How do you hold on to a surface that is greasy in one place, charged in the next and mostly bare backbone in between? That is the problem posed by this site on a cation transporter from a Flavobacteriales bacterium, whose sequence here may be just one domain. An exposed strand, D7 to T11, offers backbone for pairing. Nearby, I41 and V57 give nonpolar surface, while R38 and K55 bring positive charge. The binder is a nanobody, which must satisfy all of these at once through its three CDR loops.

Every structure and every binding effect described here is computed; nothing has been measured. Residues in both chains are numbered sequentially, not by an antibody scheme.

Target: MSTPGNDTASTVTYRFATTGITCAGCANRAGSILSGLRGVISARVDHVTNTAEIKVVRDMLTFDDLLAALRPAGYGLVREAA

Starting nanobody: QVQLQESGGGLVQAGGSLRLSCAVSGSDGRIFNMGWYRQAPGKQREFVASINEFGIPNYRDSVKGRFTISRDNAKNTVYLQMNSLKPEDTAVYYCNALMLDYEDEDTVYDYWGQGTQVTVSS

Predicted starting complex, target first:
Amino acid sequence: MSTPGNDTASTVTYRFATTGITCAGCANRAGSILSGLRGVISARVDHVTNTAEIKVVRDMLTFDDLLAALRPAGYGLVREAA
Amino acid sequence: QVQLQESGGGLVQAGGSLRLSCAVSGSDGRIFNMGWYRQAPGKQREFVASINEFGIPNYRDSVKGRFTISRDNAKNTVYLQMNSLKPEDTAVYYCNALMLDYEDEDTVYDYWGQGTQVTVSS
Repeated sequence: MSTPGNDTASTVTYRFATTGITCAGCANRAGSILSGLRGVISARVDHVTNTAEIKVVRDMLTFDDLLAALRPAGYGLVREAA
Repeated sequence: QVQLQESGGGLVQAGGSLRLSCAVSGSDGRIFNMGWYRQAPGKQREFVASINEFGIPNYRDSVKGRFTISRDNAKNTVYLQMNSLKPEDTAVYYCNALMLDYEDEDTVYDYWGQGTQVTVSS
């Protein structure tokens, strides 16, 4: 029998530049899209600074998962230089 | 101690409906995601549906329009209404909850239930 509750993970907060997010309504929609993804704990999008701050469960999501979620709305993210 | 208790599985004819429930007990953290996964014999566990704490759902494409996930935050319970069931939906269905530790916001617990069998006969 499996032992429930034994798996733990850490969090990581990413900061990205955004593209295609030009108004408060767009920022709110982008935040809602990202927050709906499994493994996203919080997402804040700021259309004035063109930034997104996304807290996630480490290793549960990839950058490509975030992009794919936003793409149908015409929104994008730019990965910070490594 | 946190426990996830699934119920509502069983045998049903194709085209029929079942409603799965999963209650989380013993939790003292923020449950920011709950969902359902399934595993048929000889296959990898696959995502079915999830719902965040604000009620925003996500579905596997093959179940959209047939399955509905919902959540009762007061009871820490997630539901999966499964309509128009097909033989390919046959699997053990596992409940999952992601919980952020109350005191340590950098620690996440990934909890799984023991599973409930769903069998859809043709």

In the starting model, the binder's CDR3 runs along the target strand, with V108 pairing backbone to backbone with A9, D106 with T11 and D110 with D7. The binder's N96, Y37 and D110 all engage the target's R38, and F32 in CDR1 covers V40, I41 and V57. Each variant below changes the running best, starting from this sequence.

Problem: What's the effect of Y111L, late in CDR3, on binding to the target?

Solution: Positive, by prediction, and L111 joins the running best. Y111 has no steady contact with the target, whereas L111 packs against the target's N6. The binder's Y94 also picks up packing with P4. Perhaps the smaller, nonpolar side chain simply settles better here.

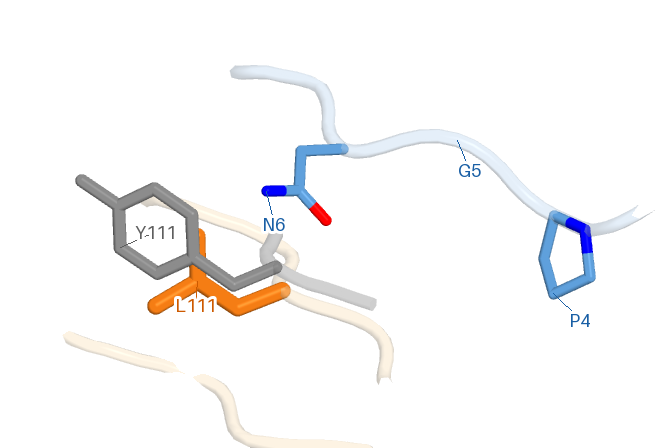
Y111L in close-up, with the old side chain in grey, the new one in orange and the target's P4, G5 and N6 in blue. Only one of the repeated predictions is pictured each time, with dashes for its possible hydrogen bonds; the text goes by what most predictions agree on, which may be fewer bonds.

Problem: Does I56G + N96T, one substitution in CDR2 and one in CDR3, favour binding or disfavour it?

Solution: Neither, it seems; the predicted binding is about the same, and the running best stays put. G56 gives up I56's packing against the target's S32 and G36. T96 keeps N96's hydrogen bond to R38, though the binder's Y37 loses its own. Threonine is also polar, which may be why that bond survives, but the pair can't tell us what either substitution does alone.

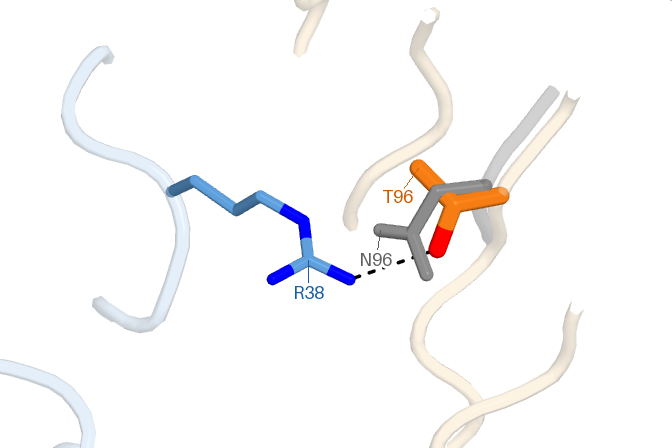
The N96T substitution in close-up, with the target's R38 drawn.

Problem: Should I expect S50D, in CDR2, to boost binding?

Solution: Yes, a boost is predicted, and D50 is carried forward. S50 sits at the edge of contact with the target's G36; D50 makes an equally light contact with R38 instead. Putting a negative charge near a positive one is a plausible reason for the gain, although no salt bridge appears in this model.

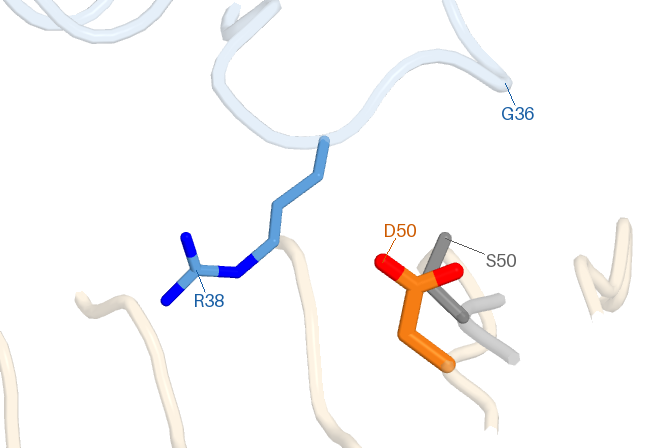
S50D in close-up, with the target's G36 and R38 drawn.

Problem: What's the effect of D110I, in CDR3, on binding to the target?

Solution: Neutral, as far as the model can tell, so D110 stays. The substitution removes a salt bridge with the target's R38, yet I110 keeps the backbone pairing with D7 and packs against that residue. The retained pairing may matter more than the side chain.

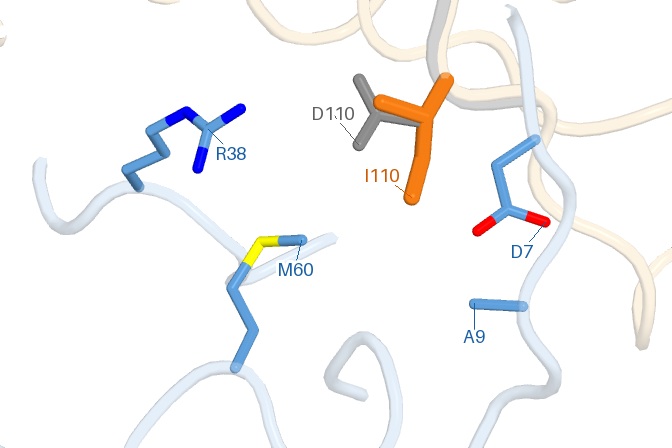
D110I in close-up, with the target's D7, A9, R38 and M60 drawn.

Problem: Does N96I + L100F, both in CDR3, favour binding or disfavour it?

Solution: It disfavours it, with a large predicted loss, and the running best is unchanged. N96 had a hydrogen bond to the target's R38, and L100 packed against I41. The variant has no reliably modelled interface to compare. Isoleucine's side chain can't hydrogen-bond to R38, which may contribute, but the two substitutions aren't separated.

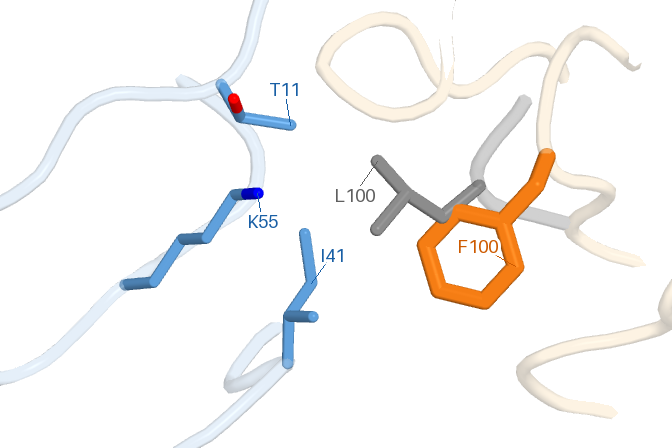
The L100F substitution in close-up, with the target's T11, I41 and K55 drawn.

Problem: Should I expect L98I + L111F, again both in CDR3, to boost binding?

Solution: No, expect a steep decline, according to the prediction; neither substitution is kept. L98 packs against the target's R38 and M60, and L111 against N6. The model can't place the variant with confidence. Both new side chains are still nonpolar, so shape may be the trouble, at one position or both.

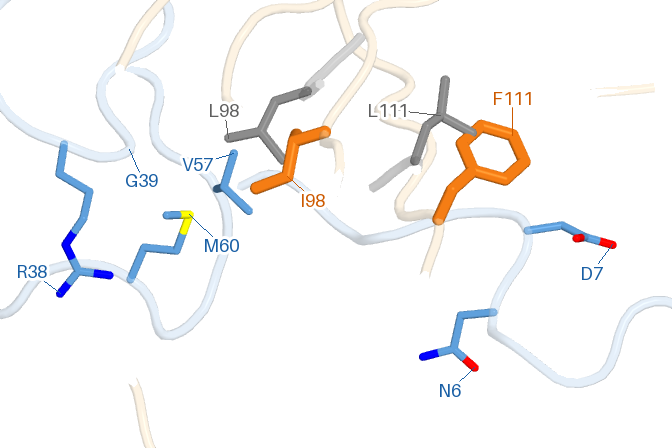
L98I and L111F in close-up, with the target's N6, D7, R38, G39, V57 and M60 drawn.

Problem: What's the effect of N96Q, in CDR3, on binding to the target?

Solution: Negative, by a plain margin in the prediction, so N96 remains. Glutamine carries the same amide group on a longer side chain, but Q96 only grazes the target's R38 and the hydrogen bond is gone. The binder's D110 loses its salt bridge with R38 too. The extra length probably puts the amide in the wrong place.

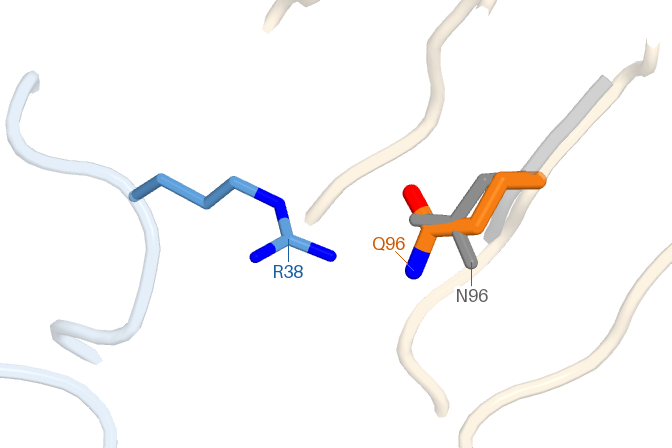
N96Q in close-up, with the target's R38 drawn.

Problem: Does L111E, in CDR3, favour binding or disfavour it?

Solution: It disfavours it, and the predicted drop is large; L111 stays. E111 loses the packing against the target's N6 and finds no steady partner. Elsewhere in the binder, F32 lets go of V40 and W112 of P4, while V108 gains packing against A9. A charged side chain is likely a poor stand-in for a nonpolar one here.

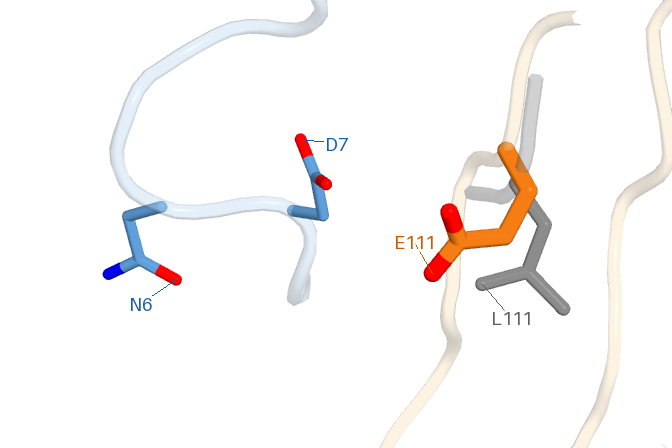
L111E in close-up, with the target's N6 and D7 drawn.

Problem: Should I expect N33Q, in CDR1, to boost binding?

Solution: No, expect a decline, the model says, and N33 is retained. On contacts alone this is surprising: Q33 still packs against the target's R38 and adds a hydrogen bond to the backbone of G39. The one listed loss is the packing of the binder's F32 against G39. The longer side chain may crowd its surroundings, but the contacts don't settle it.

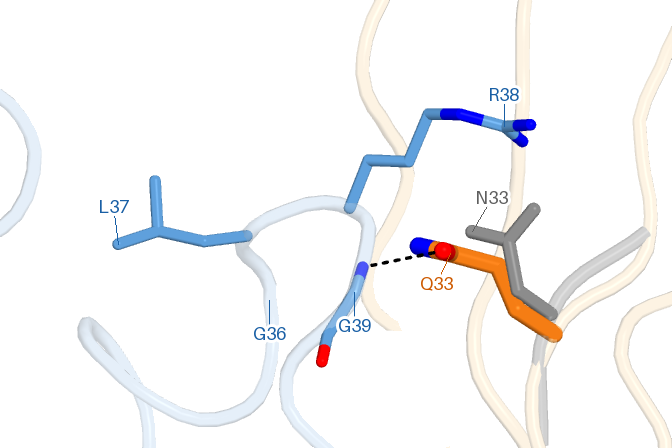
N33Q in close-up, with the target's G36, L37, R38 and G39 drawn.

Problem: What's the effect of N33S, at the same CDR1 position, on binding to the target?

Solution: Negative, again a plain predicted loss, and N33 holds its place. S33 is probably too short to reach, and it has no steady contact with the target. The binder's D50 gains a salt bridge with R38 as D110 loses one, and F32 gives up its packing against G39 and V40.

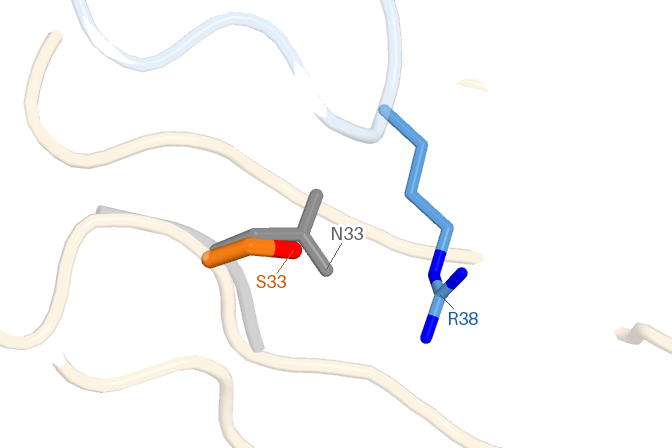
N33S in close-up, with the target's R38 drawn.

Problem: Does F54D + N58I, both in CDR2, favour binding or disfavour it?

Solution: It favours it, by prediction, and both substitutions enter the running best. Position 54 has no steady contact with the target before or after. N58 gives up a hydrogen bond to the backbone of G36, and I58 packs against L37 instead, one nonpolar side chain against another. The binder's N33 now hydrogen-bonds to the backbone of G39, and D50 forms a salt bridge with R38 while D110 loses its own. F32 also loses V40. The gain belongs to the pair, not to either substitution.

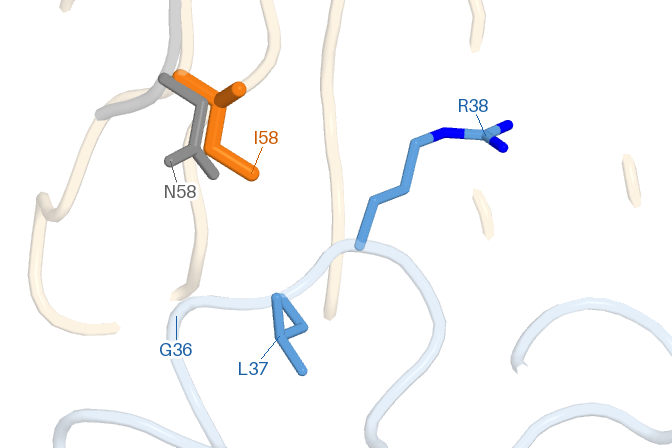
The N58I substitution in close-up, with the target's G36, L37 and R38 drawn.

Problem: Should I expect F32H + E105S, in CDR1 and CDR3, to boost binding?

Solution: No, expect a large decline, if the prediction holds; F32 and E105 stay. F32 packs against the target's G39, I41 and V57, while H32 keeps only I41 and adds a hydrogen bond to the backbone of V40. S105 preserves the backbone hydrogen bond to K55 and adds one from its side chain. The binder's D106 and D110 even gain salt bridges, with K55 and R38, but R30 and N33 lose hydrogen bonds to the backbones of I41 and G39. Less nonpolar cover may be the cost, though the pair leaves this open.

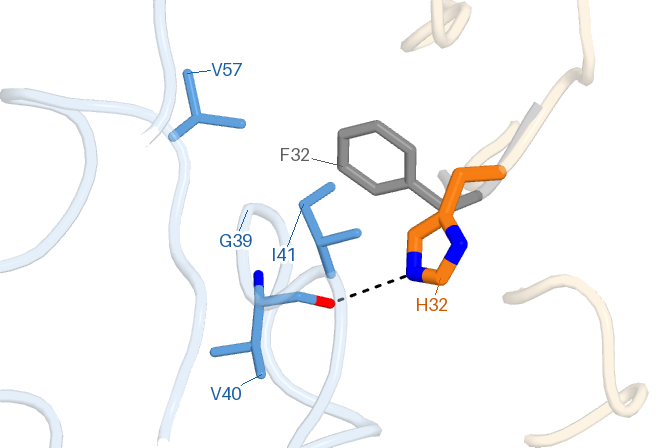
The F32H substitution in close-up, with the target's G39, V40, I41 and V57 drawn.

Problem: What's the effect of V108L, in CDR3, on binding to the target?

Solution: Negative, and strongly so in the prediction, so V108 remains. V108 pairs backbone to backbone with the target's A9 and packs against V57. With leucine, no trustworthy interface emerges. The side chain is still nonpolar, so its larger size is the likelier problem.

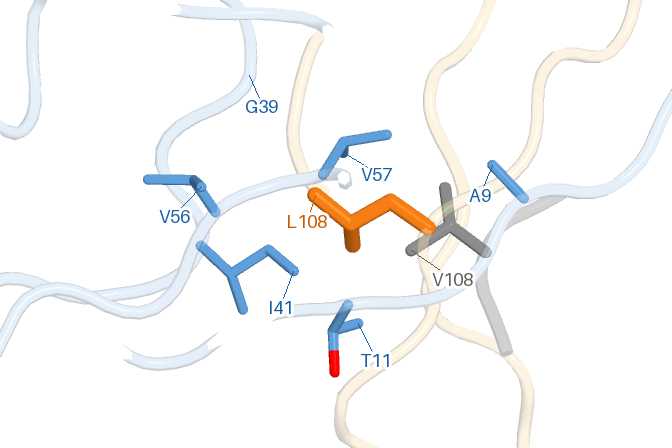
V108L in close-up, laid onto the earlier design's pose, with the target's A9, T11, G39, I41, V56 and V57 drawn.

Problem: Does D110I, tried again on the updated running best, favour binding or disfavour it?

Solution: Neither, it seems; predicted binding again barely moves, and D110 is kept. This time D110 has no salt bridge to lose. Aspartate and isoleucine both pair with the target's D7 through the backbone and pack against it, which fits the flat result.

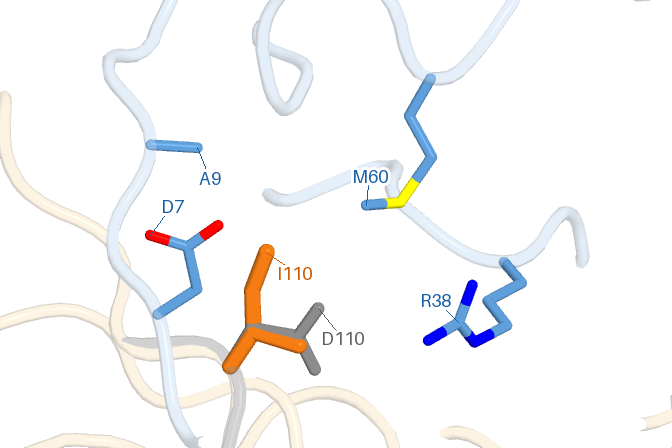
D110I on the updated design in close-up, with the target's D7, A9, R38 and M60 drawn.

Problem: Should I expect L98N, in CDR3, to boost binding?

Solution: No, expect a sharp decline, by the model's reckoning; L98 stays. L98 packs against the target's R38 and M60, and the variant yields no dependable contacts. Asparagine is polar, so it probably can't replace that nonpolar packing.

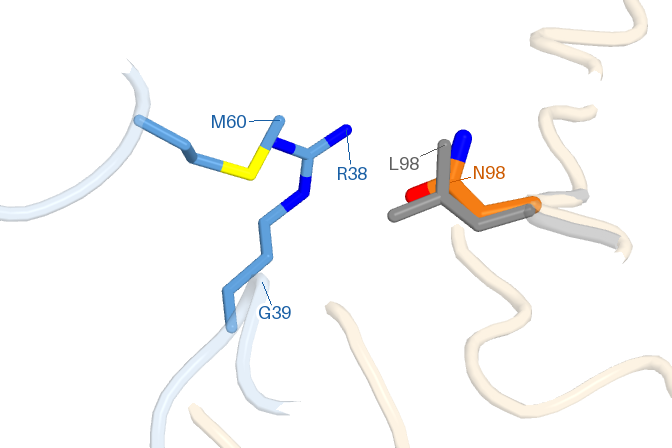
L98N in close-up, with the target's R38, G39 and M60 drawn.

Problem: What's the effect of N33L, in CDR1, on binding to the target?

Solution: Negative, with a large predicted loss, and N33 survives once more. N33 packs against the target's R38 and hydrogen-bonds to the backbone of G39. Leucine is similar in size but can't make that hydrogen bond with its side chain, a likely part of the cost. The variant's own interface isn't modelled clearly enough to read.

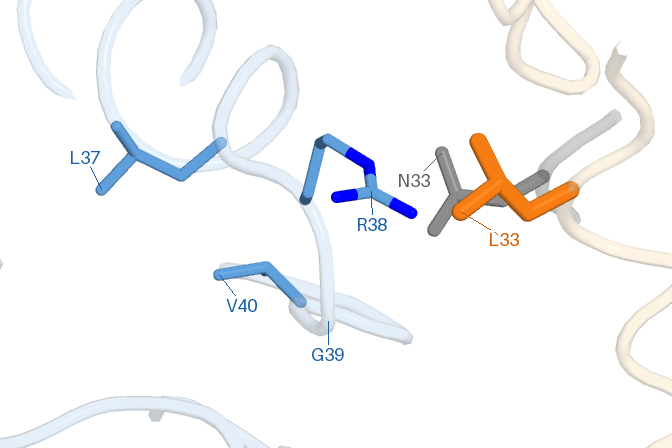
N33L in close-up, with the target's L37, R38, G39 and V40 drawn.

Problem: Does V108Q, in CDR3, favour binding or disfavour it?

Solution: It disfavours it, and heavily, in the prediction; V108 is unchanged. The valine's packing against the target's V57 is nonpolar, and glutamine is both longer and polar, so it is probably a poor match. No firm interface is predicted for the variant.

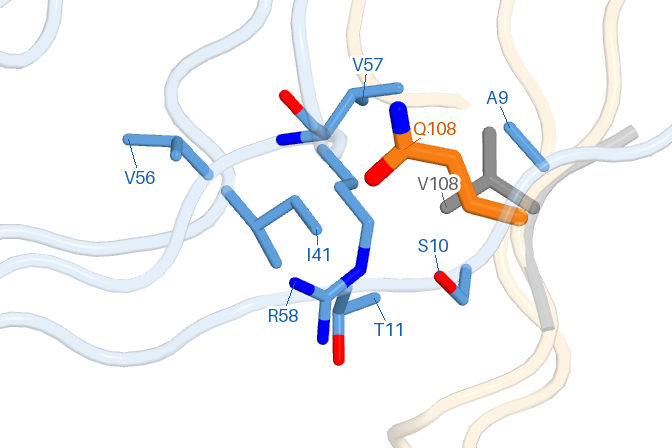
V108Q in close-up, laid onto the earlier design's pose, with the target's A9, S10, T11, I41, V56, V57 and R58 drawn.

The overall best is therefore the start plus Y111L, S50D, F54D and N58I, and it is predicted to bind far better than the start.

Final nanobody: QVQLQESGGGLVQAGGSLRLSCAVSGSDGRIFNMGWYRQAPGKQREFVADINEDGIPIYRDSVKGRFTISRDNAKNTVYLQMNSLKPEDTAVYYCNALMLDYEDEDTVYDLWGQGTQVTVSS

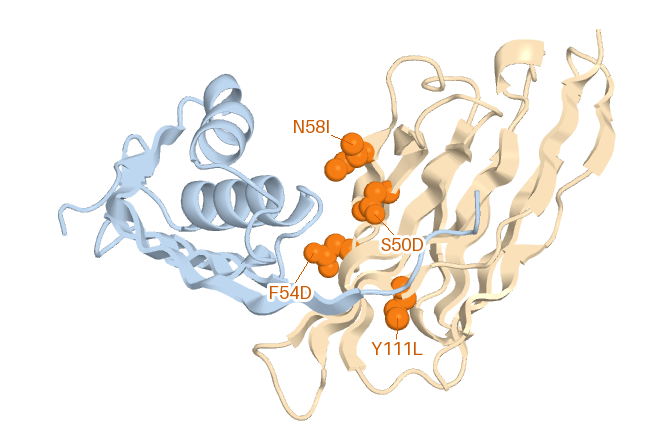
The whole final complex, with the target in pale blue, the binder in pale orange and the side chains that differ from the start as orange spheres.

So what does this target want from a binder? The predictions favour a CDR3 that pairs with the strand from D7 to T11 and carries compact nonpolar side chains at set points. Position 108 wants valine, as both leucine and glutamine cost a lot. Position 98 wants leucine rather than asparagine, and position 111 wants leucine over tyrosine or glutamate. Isoleucine at 98 and phenylalanine at 111 failed only as a pair, so the blame there is shared.

Around the target's R38, the predictions favour polar or negative side chains of the right length. Asparagine suits position 96 better than glutamine, and threonine passes when paired with I56G. Aspartate suits position 50. At position 33, asparagine beats glutamine, serine and leucine. Position 110 is forgiving, accepting aspartate or isoleucine while its backbone pairing with D7 holds.

Other lessons stay tentative. Isoleucine at 58 looks useful beside L37, but it arrived with F54D. Keeping F32 and L100 looks prudent, though each was changed only alongside another residue. Above all, avoid judging a substitution by its contact list: several variants here gain hydrogen bonds or salt bridges and are still predicted to bind worse.